# Designing a nanobody against a staphylococcal BRO-N protein

The target is a BRO-N domain-containing protein from Staphylococcus, possibly just one domain of it.

Target sequence: MIKQIFNDKEIRFIEKEDEYWAVAGDVAKVLGYSHTPHMTRLLDESEKAVHNVVTVKGKQNAVIILEIGIYEAIWNSRRDEAQEF

The binder is a 125-residue nanobody, numbered sequentially along its chain.

Starting design: QVQLQESGGGLVQAGGSLRLSCAASGRTVSDVRMGWFRKAPGKEREFVAAITRGGGTTYYADSVKGRFAFSRDNAKNTVYLQMNSLKPEDTAVYYCVAKDLSGDPSSDGPGKDYWGQGTQVTVSS

In silico complex, binder last:
Amino acid sequence: MIKQIFNDKEIRFIEKEDEYWAVAGDVAKVLGYSHTPHMTRLLDESEKAVHNVVTVKGKQNAVIILEIGIYEAIWNSRRDEAQEF
Amino acid sequence: QVQLQESGGGLVQAGGSLRLSCAASGRTVSDVRMGWFRKAPGKEREFVAAITRGGGTTYYADSVKGRFAFSRDNAKNTVYLQMNSLKPEDTAVYYCVAKDLSGDPSSDGPGKDYWGQGTQVTVSS
């Protein structure tokens, strides 16, 4: 699991099937979505998956998205500051 | 309503360059989010590049970073996509897209997208 910082917020990336995926909740925070499903429901099914990730509360299932899905989430954001990440 | 007219597509050899233009009417290009998407045969439509309404930031898909440059000319109400170092995988129909955020009042809603007709770019090896 790789972590990167954007606008003082952390995005977790995981490698799955030779591709890098971002934890959707982390992306939603960075882009200013109020609710993660509002972001992920706009993405194509091929760009998202459910994956077991380690959190402070233990292992939990989380939605993960492909890097190309991040660009779609940026395009779909109502906030122009989301474009600056 | 926003109307978009793309031009500048064509056939080019790998390593070559093209500049796409998108003339807008109905709205000022600085009042809407402007972007480019592309659709290749057998693939889903994908994001290429966009510019903020304020014009301060452009962003690119990783597959085109460093090769493509998005620009805007407010006086001509036109946006451009300069495509350099073209590769066969860049072959697609390129669409200019405008996002109008005034039509959906929800805090997370995506607004409404207006699409141009598309312009074909073919990159031969």

The target's site includes the helical residues His38, Arg41, Leu42, Glu67, Tyr71 and Ile74 to Asn76, with loop residues Gly32 to His35, Ser77 to Gln83 and Phe85. All structures here are modeled, so every binding effect is a prediction rather than a measurement. Substitutions are always in the binder.

## Trial 1

Q: What does Leu101→Phe do in CDR3?

A: It is predicted to be harmless, but no improvement, and is not kept. Like leucine, the ring rests against target Arg78, although the backbone hydrogen bond to that residue disappears.

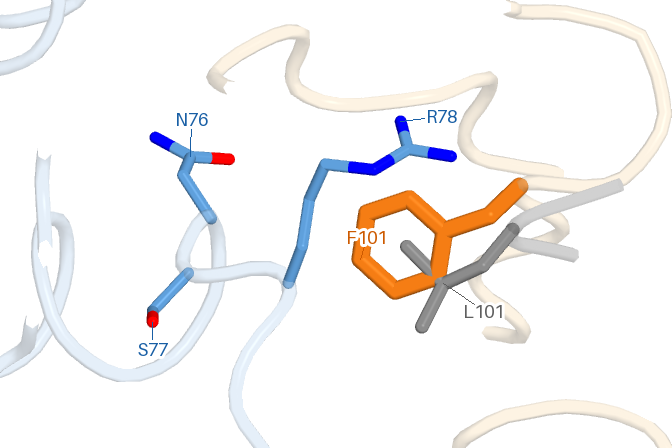
Leu101→Phe near target Asn76, Ser77 and Arg78, with the old side chain gray, the new one orange and the target blue. These views use one predicted model apiece and draw its polar contacts as dashes; the discussion ignores those that don't recur across predictions.

## Trial 2

Q: How does Thr52→Glu + Pro110→Trp, spanning CDR2 and CDR3, fare?

A: It scores below the starting design. Threonine only grazed target Asp80, whereas glutamate brings a like charge close to it. Tryptophan leaves proline's place against target Leu42 and Asn76 for Arg78. Either change could be responsible.

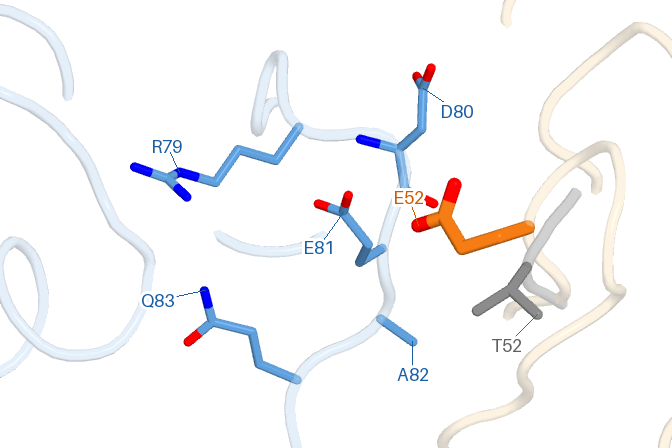
Thr52→Glu beside target Asp80, Ala82 and Gln83.

## Trial 3

Q: What happens with Gly109→Glu + Pro110→Phe, neighbors in CDR3?

A: The pair is predicted to be very harmful, and no reliable pose emerges. Glycine's backbone had hydrogen-bonded to target Arg78. Glycine and proline favor distinctive backbone shapes, so replacing both may distort the loop.

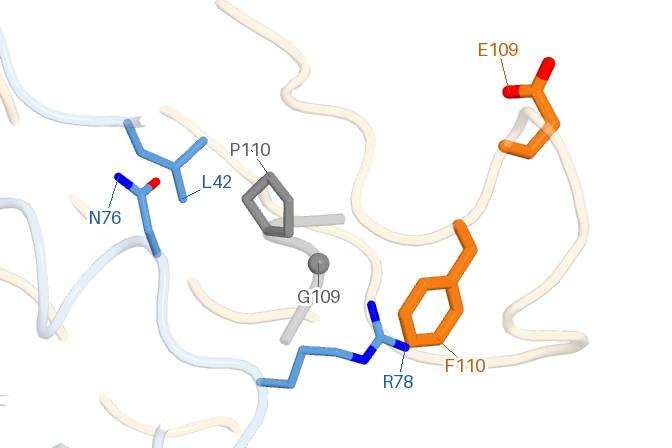
Gly109→Glu + Pro110→Phe laid onto the earlier pose, near target Leu42, Asn76 and Arg78.

## Trial 4

Q: And Pro110→His alone?

A: It scores about level with the start, which stays in place. Histidine still touches target Leu42 but not Asn76, and binder Asp108 loses some contact with target Tyr33 and Ser34. Proline itself seems dispensable here.

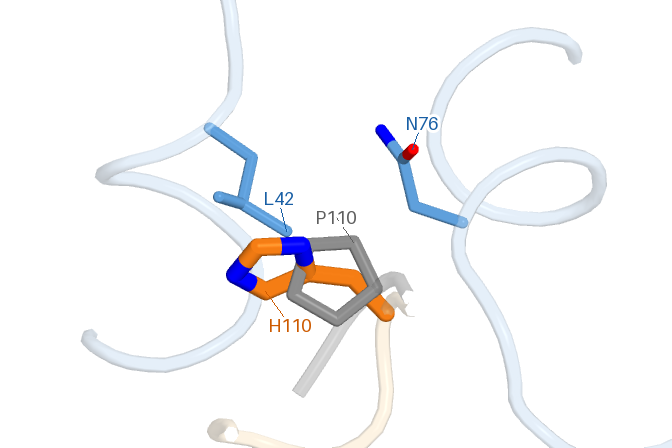
Pro110→His beside target Leu42 and Asn76.

## Trial 5

Q: What comes of Lys99→Phe in CDR3?

A: It scores far below the start, with no dependable pose. Lysine lay against target Trp75, and a rigid ring may not fit where that flexible, charged chain did.

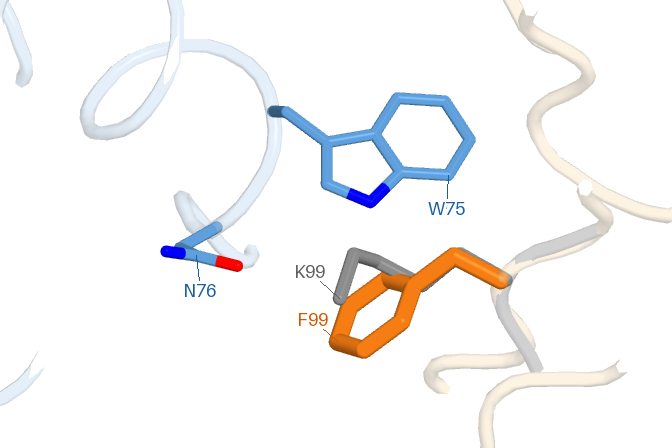
Lys99→Phe laid onto the earlier pose, beside target Trp75 and Asn76.

## Trial 6

Q: What about Arg33→Trp in CDR1?

A: This is predicted to be severely harmful, and the model cannot place the binder confidently. Arginine hydrogen-bonded to the backbone of target Trp75 and Ser77 and formed a salt bridge with Asp80. A bulky, uncharged indole probably cannot serve this polar spot.

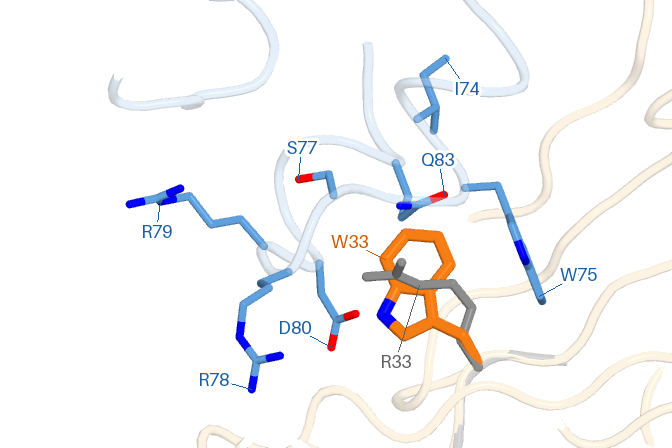
Arg33→Trp laid onto the earlier pose, near target Trp75, Ser77 and Asp80.

## Trial 7

Q: How does CDR3 respond to Ser102→Asp + Asp108→Tyr?

A: Together they are predicted to be harmless, with no gain, and neither is kept. Position 102 goes from brushing target Arg78 to having no stable contact. Tyrosine touches target His38 but gives up aspartate's hydrogen bonds to Ser34, His35 and His38. Those bonds may be optional, unless other changes compensate.

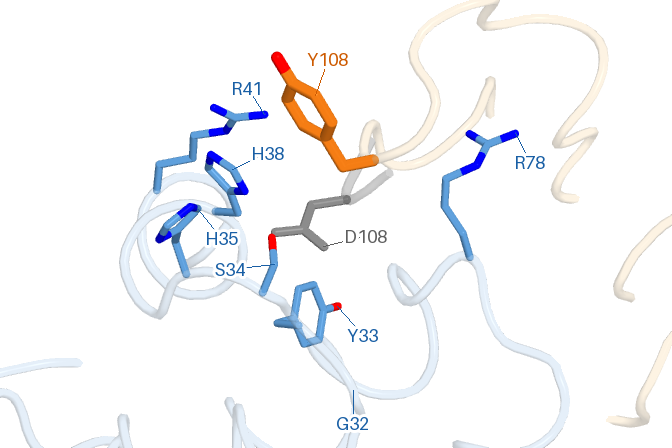
Asp108→Tyr near target Ser34, His35 and His38.

## Trial 8

Q: What does Arg33→Lys do in CDR1?

A: It scores above the start and becomes the best design so far. Lysine loses the salt bridge with target Asp80 but hydrogen-bonds to the backbone of Ile74 as well as Trp75 and Ser77. Its compact amino group plausibly suits the carbonyls at this helix end. The pose also shifts, bringing binder Phe47 against target Ile74 and binder Tyr59 against target Leu31.

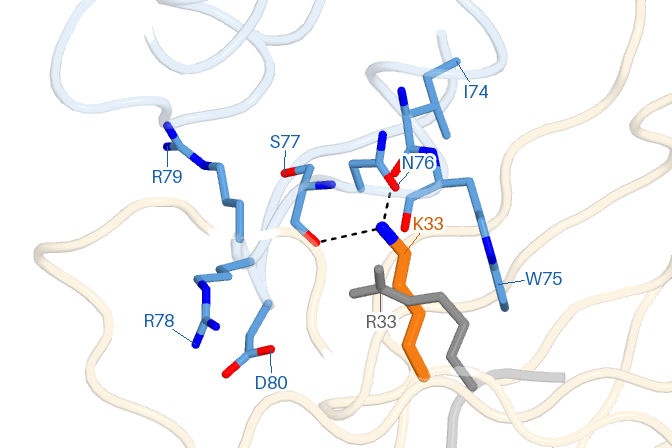
Arg33→Lys near target Ile74, Trp75, Ser77 and Asp80.

## Trial 9

Q: With Lys33 in place, how does Ser107→Pro in CDR3 fare?

A: It scores about the same as the best design so far and is set aside. Serine's backbone hydrogen bond to target Arg41 goes, and proline only skims Ser34 and Arg78. Renewed contacts from binder Asp104 and Asp108 may offset the loss.

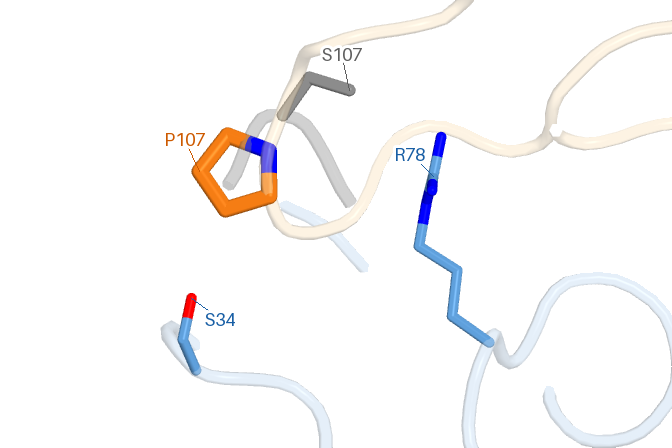
Ser107→Pro near target Ser34 and Arg78.

## Trial 10

Q: What follows from Thr57→Asn + Thr58→Asn in CDR2?

A: The pair is predicted to be harmful. Position 57 still touches target Ala82 but loses its hydrogen bond to that backbone, while position 58 gains only a glancing contact with target Gln83. The lost bond may matter, but neither substitution is tested alone.

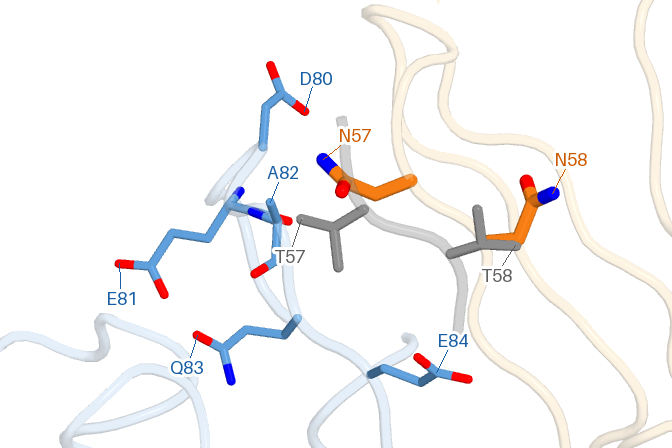
Thr57→Asn + Thr58→Asn beside target Ala82 and Gln83.

## Trial 11

Q: What is the effect of Leu101→Gly in CDR3?

A: It scores far below the best design so far. Both the packing and the backbone hydrogen bond with target Arg78 vanish. Glycine offers the arginine no side chain to lean on and may also loosen the loop.

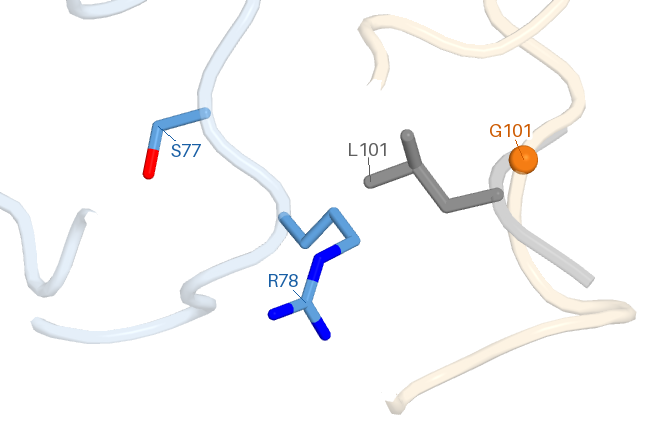
Leu101→Gly beside target Ser77 and Arg78.

## Trial 12

Q: And Gly111→Leu, further along CDR3?

A: It is predicted to be harmful. Leucine presses on target Arg78, which glycine hardly reached, but hydrogen bonds from binder Lys99, Ser107 and Gly109 to target Asn76, Arg41 and Arg78, respectively, are lost. The added bulk seems to displace its neighbors.

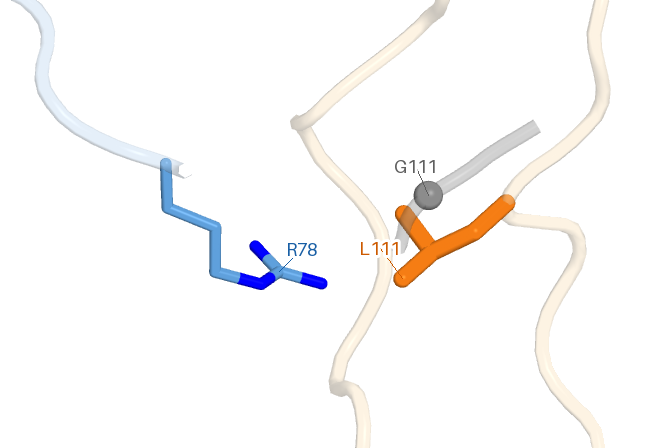
Gly111→Leu beside target Arg78.

## Trial 13

Q: How does Tyr59→Ser + Gly109→Thr, in CDR2 and CDR3, compare?

A: It scores far below the best design so far. Tyrosine covered target Leu31, Ile74 and Phe85, whereas serine hydrogen-bonds to Gln83 in a shifted pose. Thr109 keeps the backbone bond to target Arg78. Lost hydrophobic contact is a plausible cause, though threonine could also strain the loop.

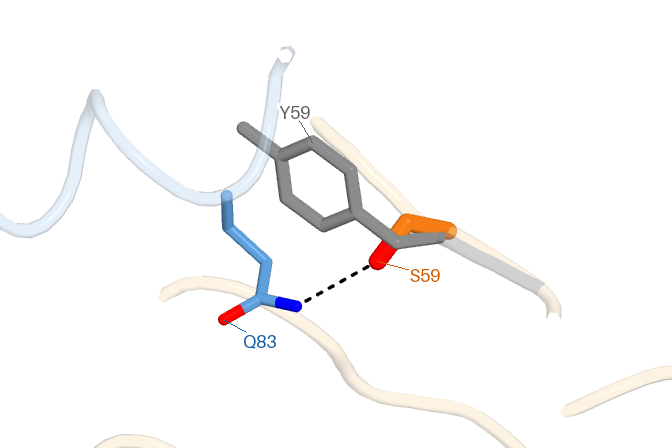
Tyr59→Ser near target Gln83, with the old binder laid onto the new pose.

## Trial 14

Q: What does Asp113→Asn do near the end of CDR3?

A: The prediction is that it is harmful. Asparagine keeps the hydrogen bond to target Trp75 but no longer packs against it. A charged carboxylate may be the better partner for the indole NH.

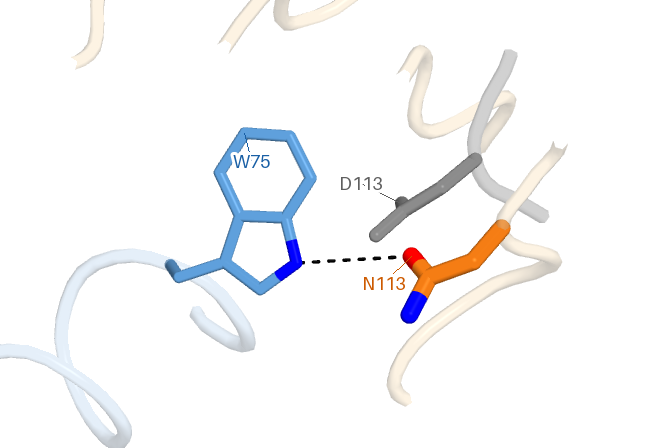
Asp113→Asn beside target Trp75.

## Trial 15

Q: What happens when Leu101→Phe is made alongside Lys33?

A: It is predicted to be helpful and is carried forward. The ring again lies on target Arg78 without leucine's backbone bond, while binder Asp104 gains a backbone bond to Arg78 and binder Lys99 packs against target Asn76. Aromatic rings pair well with arginine, but the contrast with trial 1 suggests that the benefit depends on the surrounding design.

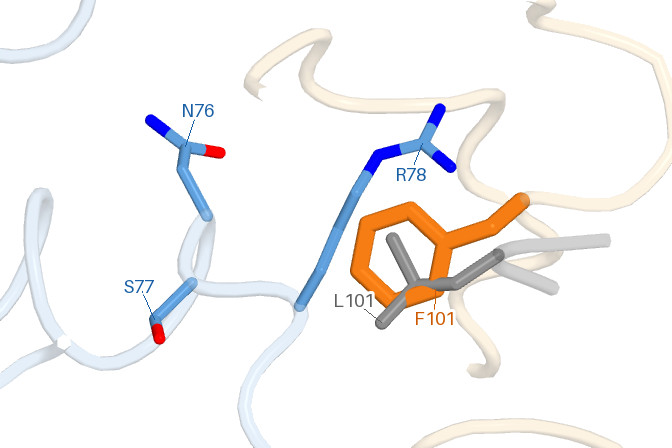
Leu101→Phe near target Asn76, Ser77 and Arg78.

## Trial 16

Q: What about Gly55→Asp + Ser107→Pro, in CDR2 and CDR3?

A: The pair scores above the best design so far and replaces it. Position 55 has no lasting target contact before or after. Position 107 goes from grazing target Ser34 and Arg78 to a backbone hydrogen bond with Arg41. Proline may steady the loop, but it made no difference in trial 9, so the credit cannot be assigned.

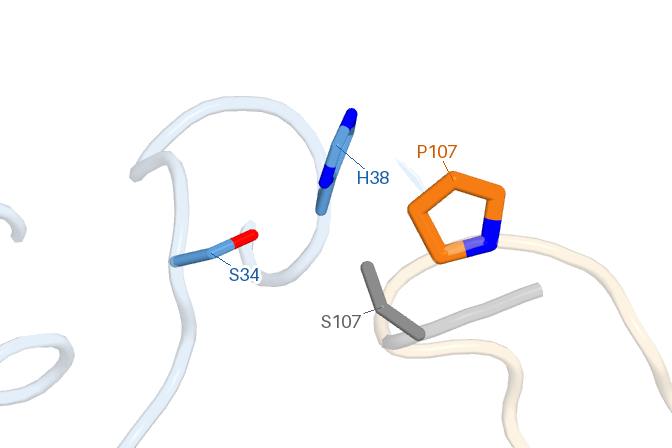
Ser107→Pro near target Ser34 and His38.

## Trial 17

Q: How does Arg53→Gln in CDR2 fare?

A: It scores below the best design so far. Glutamine still hydrogen-bonds to the backbone of target Arg78 and touches Asp80, but the salt bridge with Asp80 is gone. That points to the positive charge as the useful feature.

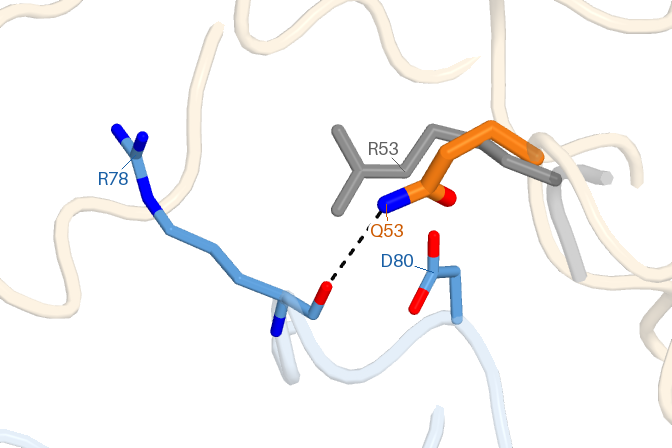
Arg53→Gln beside target Arg78 and Asp80.

## Trial 18

Q: What comes of Phe101→Met in CDR3?

A: It is predicted to be very harmful. Methionine still lies against target Arg78, yet binder Thr52, Arg53 and Lys65 lose hydrogen bonds to the target backbone at Asp80, Arg78 and Phe85, respectively. A flexible chain may brace this loop less well than a ring, though the local contact alone does not explain so large a drop.

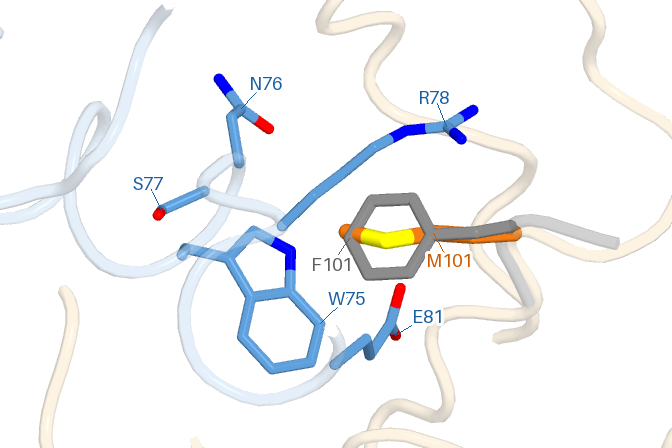
Phe101→Met near target Asn76, Ser77 and Arg78.

## What this target wants

The best design overall comes from trial 16 and carries Arg33→Lys + Gly55→Asp + Leu101→Phe + Ser107→Pro. It scores far above the start, and its predicted interface is moderately confident.

Final design: QVQLQESGGGLVQAGGSLRLSCAASGRTVSDVKMGWFRKAPGKEREFVAAITRGDGTTYYADSVKGRFAFSRDNAKNTVYLQMNSLKPEDTAVYYCVAKDFSGDPSPDGPGKDYWGQGTQVTVSS

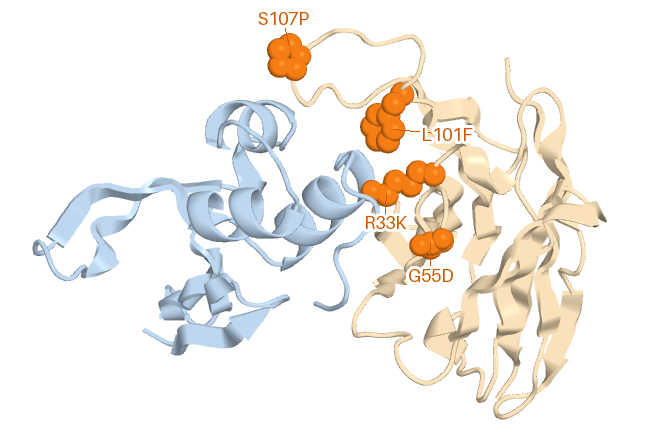
The final complex, with the target pale blue, the binder pale orange and the substituted side chains as orange spheres.

The predictions favor surrounding target Trp75 with binder Lys33, Lys99 and Asp113, backed by the untested Phe37, Ala50 and Val97. Position 33 does best with a slim, positive side chain that reaches the target backbone, and position 113 with a carboxylate.

At target Arg78, they favor an aromatic ring at binder position 101, once Lys33 is present, and room for backbone hydrogen bonds from CDR3. Target Asp80 calls for a positive partner, supplied by binder Arg53. Paired substitutions suggest, less firmly, keeping binder Tyr59 over target Ile74, along with Thr52, Thr57 and Gly109. Binder positions 108 and 110 appear more tolerant.

The predictions argue against aromatic bulk at binder positions 33 and 99, glycine or methionine at 101, leucine at 111, and neutral amides at 53 and 113. An acid close to target Asp80 is probably best avoided too.